A nanobody against an XRE family transcriptional regulator

The surface this nanobody covered had three parts: an acidic loop near the start of the target chain, a helix presenting valine and leucine side chains, and an aspartate-rich stretch at the chain's end. The target was a DNA-binding XRE family transcriptional regulator from Paracoccaceae, possibly just one domain of it. The structures and binding effects described here were all computed, and none was measured.

Target sequence: MSLNTLAAGEDELLPADYVNRLLNGENALCVYRDLRGMTQAALAEKAGVNRVTVAEIETGRKQGSVATLRALANALGVSLDDLAD

Starting nanobody: EVQLVESGGGLVQTGDSLRLSCAASGSTGIPKIMAWFRQAPGKQRELVARVTRNLITEYADFAKVRFTISRDTAKQTVYLQMSSLRPEDTAVYYCAVLLRGKGYWGQGTQVTVSS

Backbone model:
Amino acid sequence: MSLNTLAAGEDELLPADYVNRLLNGENALCVYRDLRGMTQAALAEKAGVNRVTVAEIETGRKQGSVATLRALANALGVSLDDLAD
Amino acid sequence: EVQLVESGGGLVQTGDSLRLSCAASGSTGIPKIMAWFRQAPGKQRELVARVTRNLITEYADFAKVRFTISRDTAKQTVYLQMSSLRPEDTAVYYCAVLLRGKGYWGQGTQVTVSS
Repeated sequence: MSLNTLAAGEDELLPADYVNRLLNGENALCVYRDLRGMTQAALAEKAGVNRVTVAEIETGRKQGSVATLRALANALGVSLDDLAD
Repeated sequence: EVQLVESGGGLVQTGDSLRLSCAASGSTGIPKIMAWFRQAPGKQRELVARVTRNLITEYADFAKVRFTISRDTAKQTVYLQMSSLRPEDTAVYYCAVLLRGKGYWGQGTQVTVSS
């Protein structure tokens, strides 16, 4: 992913429904995955991570390592900052 | 923890202008989005306007002509300039920010517009 893609993603005007979900405390991984139209399985495959790990991060049972979150961010075309708490 | 401090609300007359301010503190990060919402009695909280860190703005239909959102990234502050206020604008106005995938809300500031 190029730097221009990350900057464009930051400039992207997220649909109001997705912004509301994030502001109301929904897990960012889940919201961005939904925005990209991906299942947990598809995201896990693209990111090269365990599907169970994706599910556990989305429910809050697992925080995820920096390496895992970076892989997920890259697969979603967002910055690590968008997913890190 | 991010803390949001709103100011600028009050009681005004129809046709008046009012400027709301909201300063974000407690974090060194730059919010992806800063926004104003409002909630009138008995109604759902609704978006008024939002602005990205690259200053791209979006307004609700009722706000497009009369309200202007802006932000000062160096001060981590978002503003809402409201003009030609009407009684229908009476509400609690809330500042909200999205930072690192997490949303934060202010306590709200009351705006009351009398006839």

Numbering runs sequentially along each chain, with no antibody scheme. At the start, the binder's I33 lay on target V19, and its F37, A96, L98 and W105 covered target L22 and L23. In CDR2, R50 and E58 lay against target L13, R50 hydrogen-bonded to the backbone of L14, and N54 bonded to D11. Binder K32 formed a salt bridge with target D82, and R100 rested on D81. Each trial was compared with the template, meaning the best design up to that point.

Trial 1 made the CDR3 replacement L98W, and predicted affinity fell sharply. The leucine had packed against target L22, whereas with tryptophan no reliable complex emerged. Since this was the only change, the likely reading is that the space against the helix could not take a bulky, rigid indole.

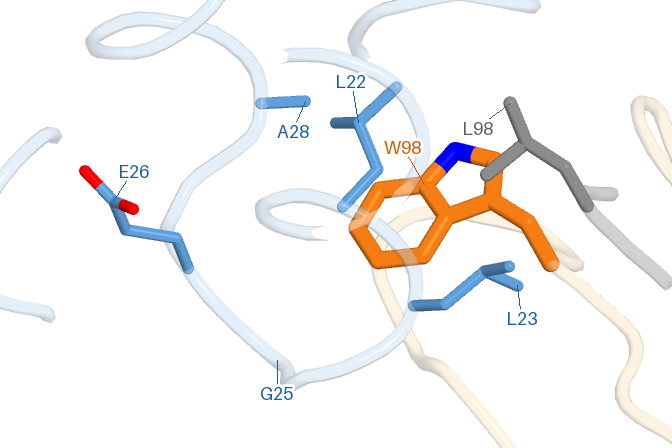
L98W near target L22, L23 and A28, with the old side chain gray, the new one orange and target residues blue. Throughout, dashed lines are the polar contacts of just the one model drawn; the discussion ignores those that don't recur across predictions.

In trial 2, G101M+K102H+G103Y gave a much poorer predicted binder. Both CDR3 glycines had grazed target L22, with G101 also close to D81 and D82, while K102 had no lasting contact. The variant could not be placed with confidence. Large side chains may have crowded the interface or denied the loop a shape that glycine allowed.

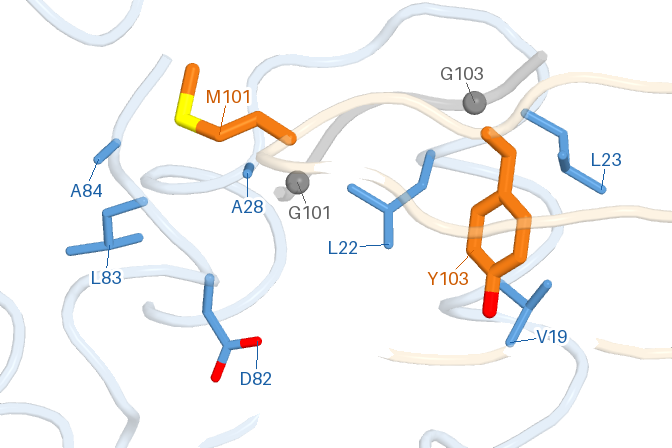
G101M and G103Y with target L22, L23, D82 and L83.

Trial 3 combined I56L+G101Y+G103T, for a large predicted loss. I56, in CDR2, had only brushed target D11, and again the binding mode became uncertain. The feature shared with trial 2 was the replacement of both CDR3 glycines by larger residues, which made them the likelier source of trouble.

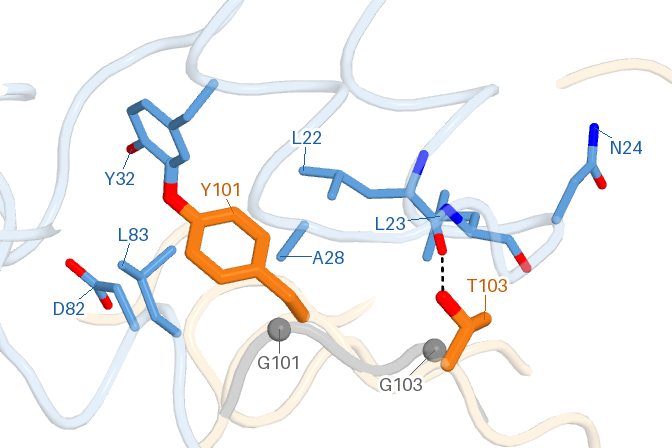
G101Y and G103T beside target L22, L23, D82 and L83.

The predicted effect of K32V+R100Y, in trial 4, was negative. CDR1's K32 had paired with target D82 and CDR3's R100 had lain on D81, and no dependable pose was found without them. Removing two positive charges opposite a run of aspartates probably cost electrostatic attraction, though their shares could not be separated.

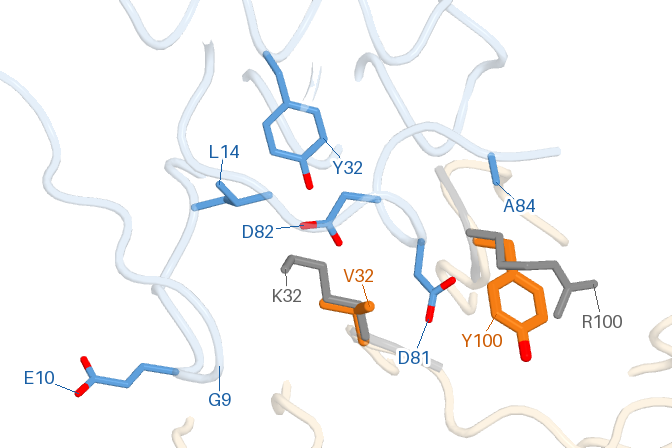
K32V and R100Y near target D81, D82 and A84.

With R50S+I56L+L98V in trial 5, predicted affinity was essentially unchanged, and the template stayed. Serine gave up the arginine's contacts with target L13 and L14, but L56 now packed on L13, and V98 still reached L22. Binder K32, I33 and F37 gained packing on target Y32, L14 and V19, respectively. The new contacts may have offset the lost ones.

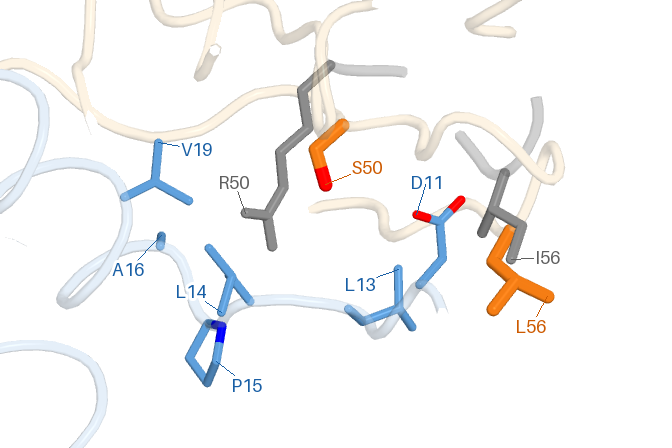
R50S and I56L with target L13, L14, A16 and V19.

Trial 6 was G101A alone, and predicted affinity rose. Where glycine had made only glancing contacts, alanine packed on target L83 and A84 and formed a backbone-to-backbone hydrogen bond with D81. Binder K102 came onto target D85, and R50 moved from L13 to A16. A methyl group probably filled a small space and steadied the loop, since alanine allows fewer backbone conformations than glycine. This design became the template.

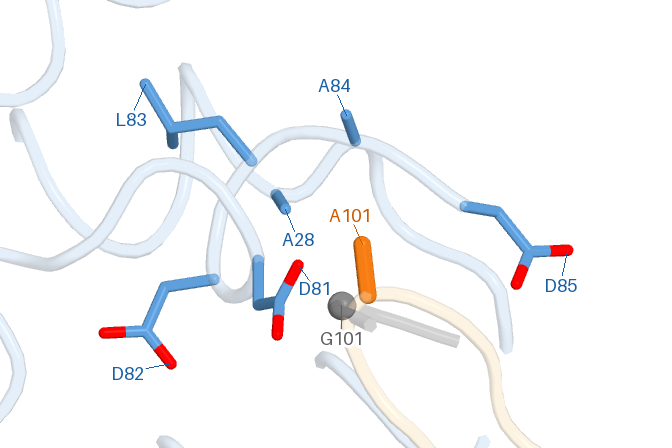
G101A among target D81, D82, L83, A84 and D85.

K32Y+R100H made trial 7 a far poorer predicted binder. The binder's new tyrosine lay on target D11 and L14 and bonded to the backbone of E12, but the salt bridge to D82 was gone. H100 scarcely reached D81, and A101 lost its packing on L83 and A84. Extra contact with the target's early loop apparently did not make up for a looser hold on its acidic end.

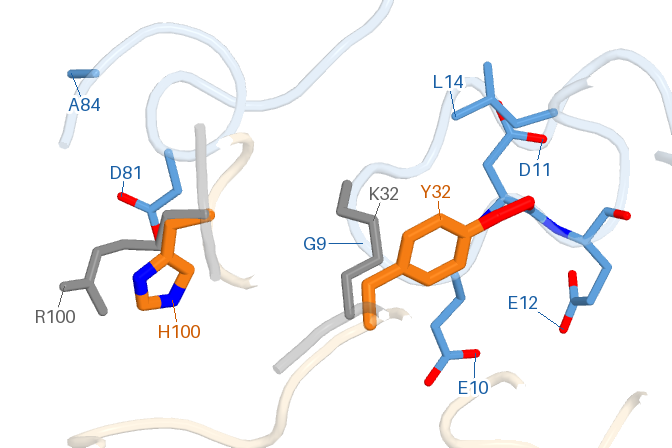
K32Y and R100H with target D11, E12, L14, D81 and A84.

Trial 8 introduced T52W+G103L, and the predicted loss was large. T52 in CDR2 had skimmed target L13, and G103 had skimmed L22 and L23. No convincing pose remained. Either larger residue could have been too much for its space, so a light contact was not necessarily a sign of spare room.

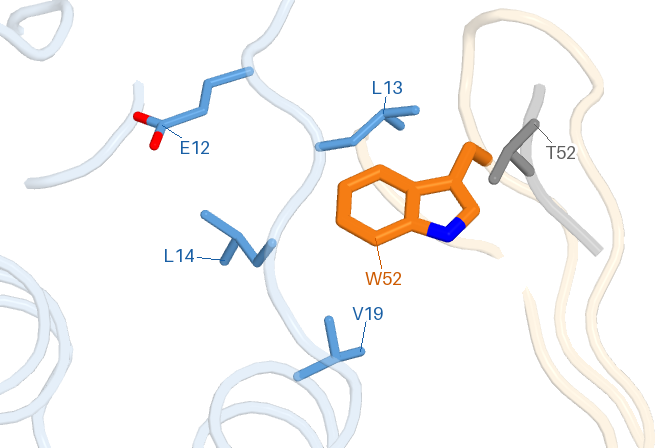
T52W beside target E12, L13, L14 and V19.

For L98I+A101H in trial 9, predicted affinity dropped steeply. I98 spread over target V19, L22 and L23. H101 packed along D82 to D85 and hydrogen-bonded to D85, but the alanine's backbone bond to D81 disappeared, as did the contact of binder K102 with D85. That backbone bond may have mattered more than the added packing, though the contacts alone did not explain so large a fall.

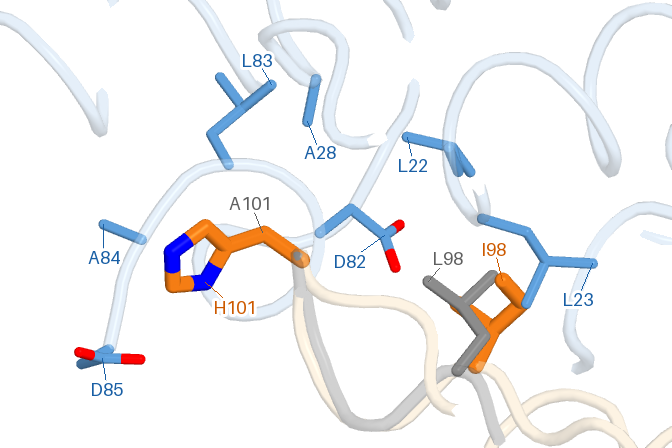
L98I and A101H with target L22, L23 and D82 to D85.

Trial 10, R53H+A101F, had a strongly negative predicted effect. In the template, CDR2's R53 made a salt bridge with target D11, and A101 sat against L83 and A84. The variant had no well-defined placement. Histidine, shorter and mostly neutral, would be a weak partner for the aspartate, and phenylalanine may have overfilled the alanine's site.

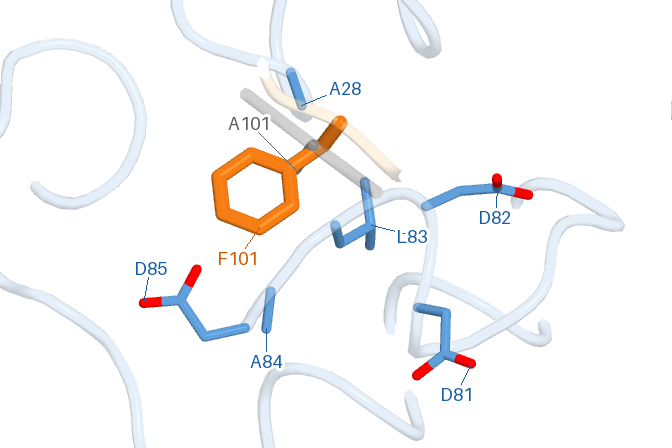
A101F near target D81, L83, A84 and D85.

A large predicted loss followed K32N+V97M+K102P in trial 11. The two lysines had met target D82 and D85, while CDR3's V97 had been at the fringe of L23. The complex could no longer be modelled confidently. Lost positive charge and a proline constraining the CDR3 backbone were both plausible causes.

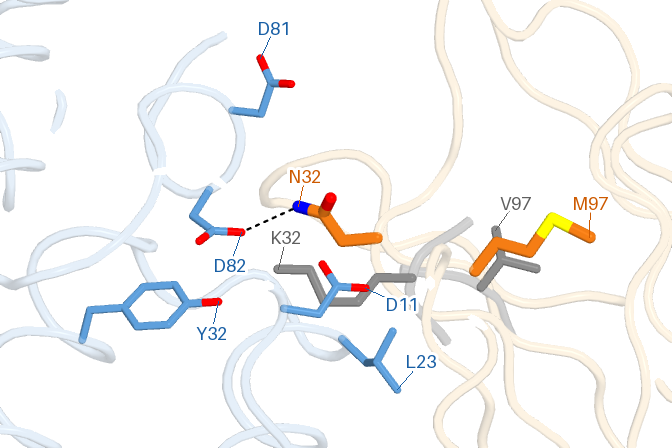
K32N and V97M with target L23, D81 and D82.

In trial 12, R53F+N54R+L98G lowered predicted affinity greatly. The nanobody took up a different pose, with F53 on target L14, V19, L22 and L23, far from the arginine's old partner D11. R54 also left D11 and made only faint contacts, and G98 ended up near E10. With the leucine that had covered L22 removed, the phenylalanine may have offered a competing, less favorable way to bury the helix.

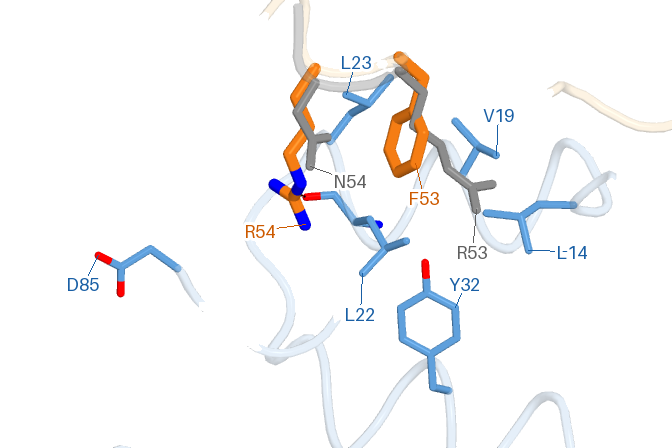
R53F and N54R with target L14, V19, L22 and L23, the old binder laid onto the new pose.

Trial 13 paired R53H+A96Y and produced a much poorer predicted binder, with no trustworthy pose. The arginine's salt bridge to target D11 was again removed, and a large ring replaced the CDR3 methyl group that had packed on L23. Crowding there seemed plausible, but R53H could equally have been responsible.

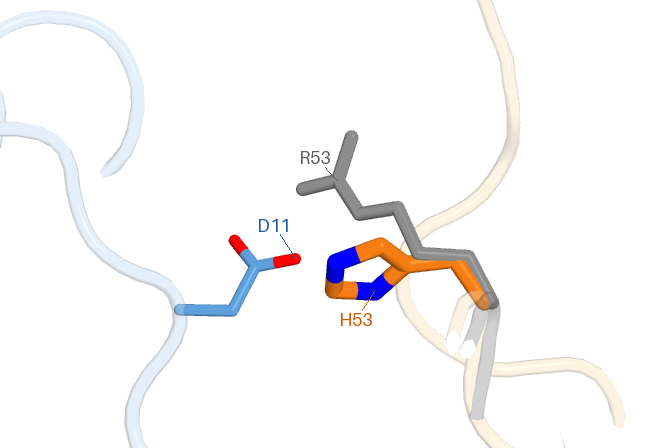
R53H and target D11, with the variant laid onto the earlier design's pose.

Predicted affinity fell a long way with R50G+Y104W in trial 14. Glycine lost the arginine's bond to the backbone of target L14 and its packing on A16 and V19. In CDR3, W104 grazed L23 where tyrosine had grazed D85. Binder K32 gained a salt bridge to D11 and L47 reached A16, but A101 slipped off A84. Since serine at 50 had been tolerated in trial 5, losing the arginine's contacts was probably not the whole explanation.

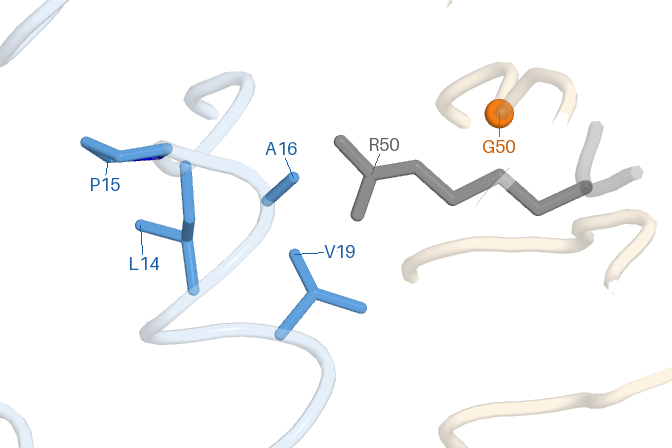
R50G with target L14, P15, A16 and V19.

Trial 15 tested E58D+R100G, a predicted loss. Shortening residue 58 removed only a marginal contact with target A16, while G100 merely hovered near D81, D82 and A84 where arginine had packed on D81. The missing arginine looked the more likely cause, given the negative charge of that surface.

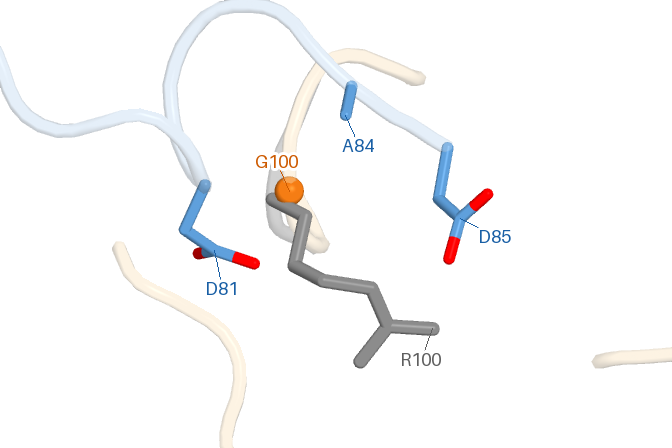
R100G near target D81, A84 and D85.

G29F+R50Y+N54G made trial 16 a better predicted binder. Y50 kept the hydrogen bond to the backbone of target L14 and packed on L13 and V19, a hydrophobic setting that suits an aromatic ring. G54 bonded to D11 through its backbone, where asparagine had by then been barely in contact, and framework L47 came onto A16. F29 in CDR1 had no steady contact. The gain could not be assigned to one replacement, and all three passed into the template.

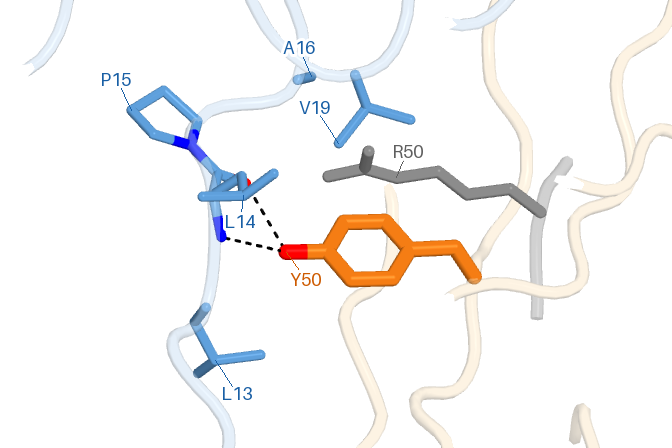
R50Y among target L13, L14, P15, A16 and V19.

In trial 17, the predicted effect of T52N+E58D was positive. Threonine had sat loosely beside target D11 to L13, whereas the asparagine hydrogen-bonded to the backbone of E12. Residue 58 only brushed L13, before and after. Binder F29 now packed on target D81, and Y50 added packing and a backbone hydrogen bond at A16. N52 was the more obvious contributor, though it was never tested alone. Both replacements were carried forward.

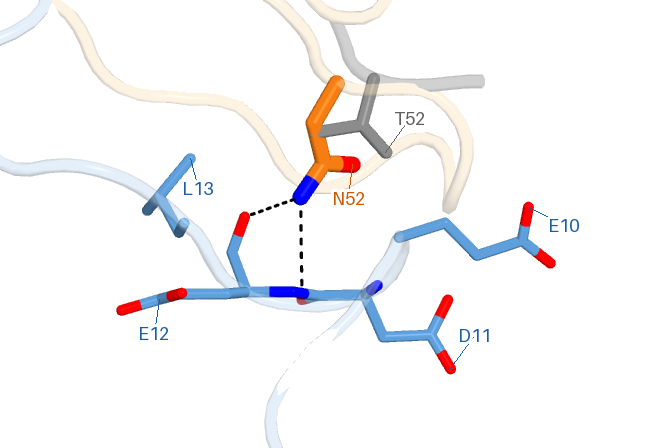
T52N beside target E10, D11, E12 and L13.

Trial 18 made G54Q+R100N, and predicted affinity fell. Q54 packed on target E10 and D11, which the glycine only skimmed in this template. But R100 had been lying across D81, A84 and D85, with a salt bridge to D81 and a bond to the backbone of D85, and asparagine kept only the packing on D81. Binder F29 also left D81, and the bonds from Y50 to A16 and from N52 to E12 were lost, suggesting a loosening across the interface.

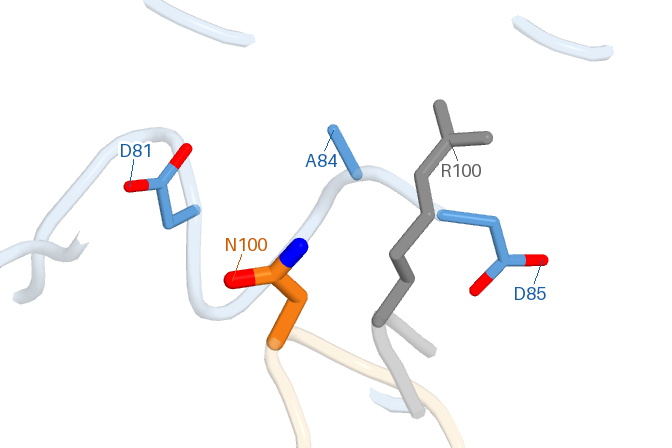
R100N with target D81, A84 and D85.

The best design overall was therefore that of trial 17, carrying G29F+R50Y+T52N+N54G+E58D+G101A. It was a far better predicted binder than the start, and its interface was modelled with confidence.

Final nanobody: EVQLVESGGGLVQTGDSLRLSCAASGSTFIPKIMAWFRQAPGKQRELVAYVNRGLITDYADFAKVRFTISRDTAKQTVYLQMSSLRPEDTAVYYCAVLLRAKGYWGQGTQVTVSS

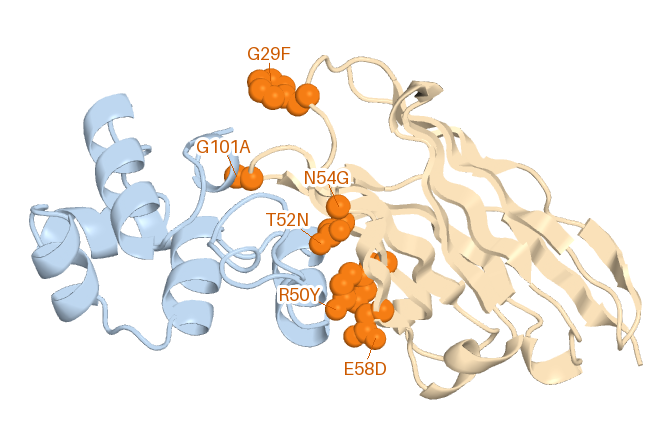
The whole final complex, with the target pale blue, the binder pale orange and side chains that differ from the start as orange spheres.

Against this target, the predictions favor a close-fitting hydrophobic cover over V19, L22 and L23, supplied by binder I33, F37, A96, L98 and W105, with framework R45 hydrogen-bonding to target N24 at the edge. Position 98 appears to need a modest aliphatic side chain: leucine served, valine was tolerated in combination, and tryptophan was heavily penalized.

At the target's acidic end, the predictions favor lysine at binder position 32 and arginine at 100, opposite D82 and D81. Every variant that replaced either was a poorer predicted binder, although always with other changes present. Alanine at 101 was the one predicted gain traced to a single replacement, and it ended with backbone bonds to target D81 and A84. Along target E12 to A16, the favored combination was Y50 and N52 bonding to the backbone, with I56 against L13 and glycine at 54.

The predictions argue against anything larger than alanine at binder positions 96 and 101, against replacing G103, and against giving up R53, although these warnings all rest on combined replacements. Overall they favor a snug fit on the helix, hydrogen bonds to exposed backbone and positive charge facing the aspartates.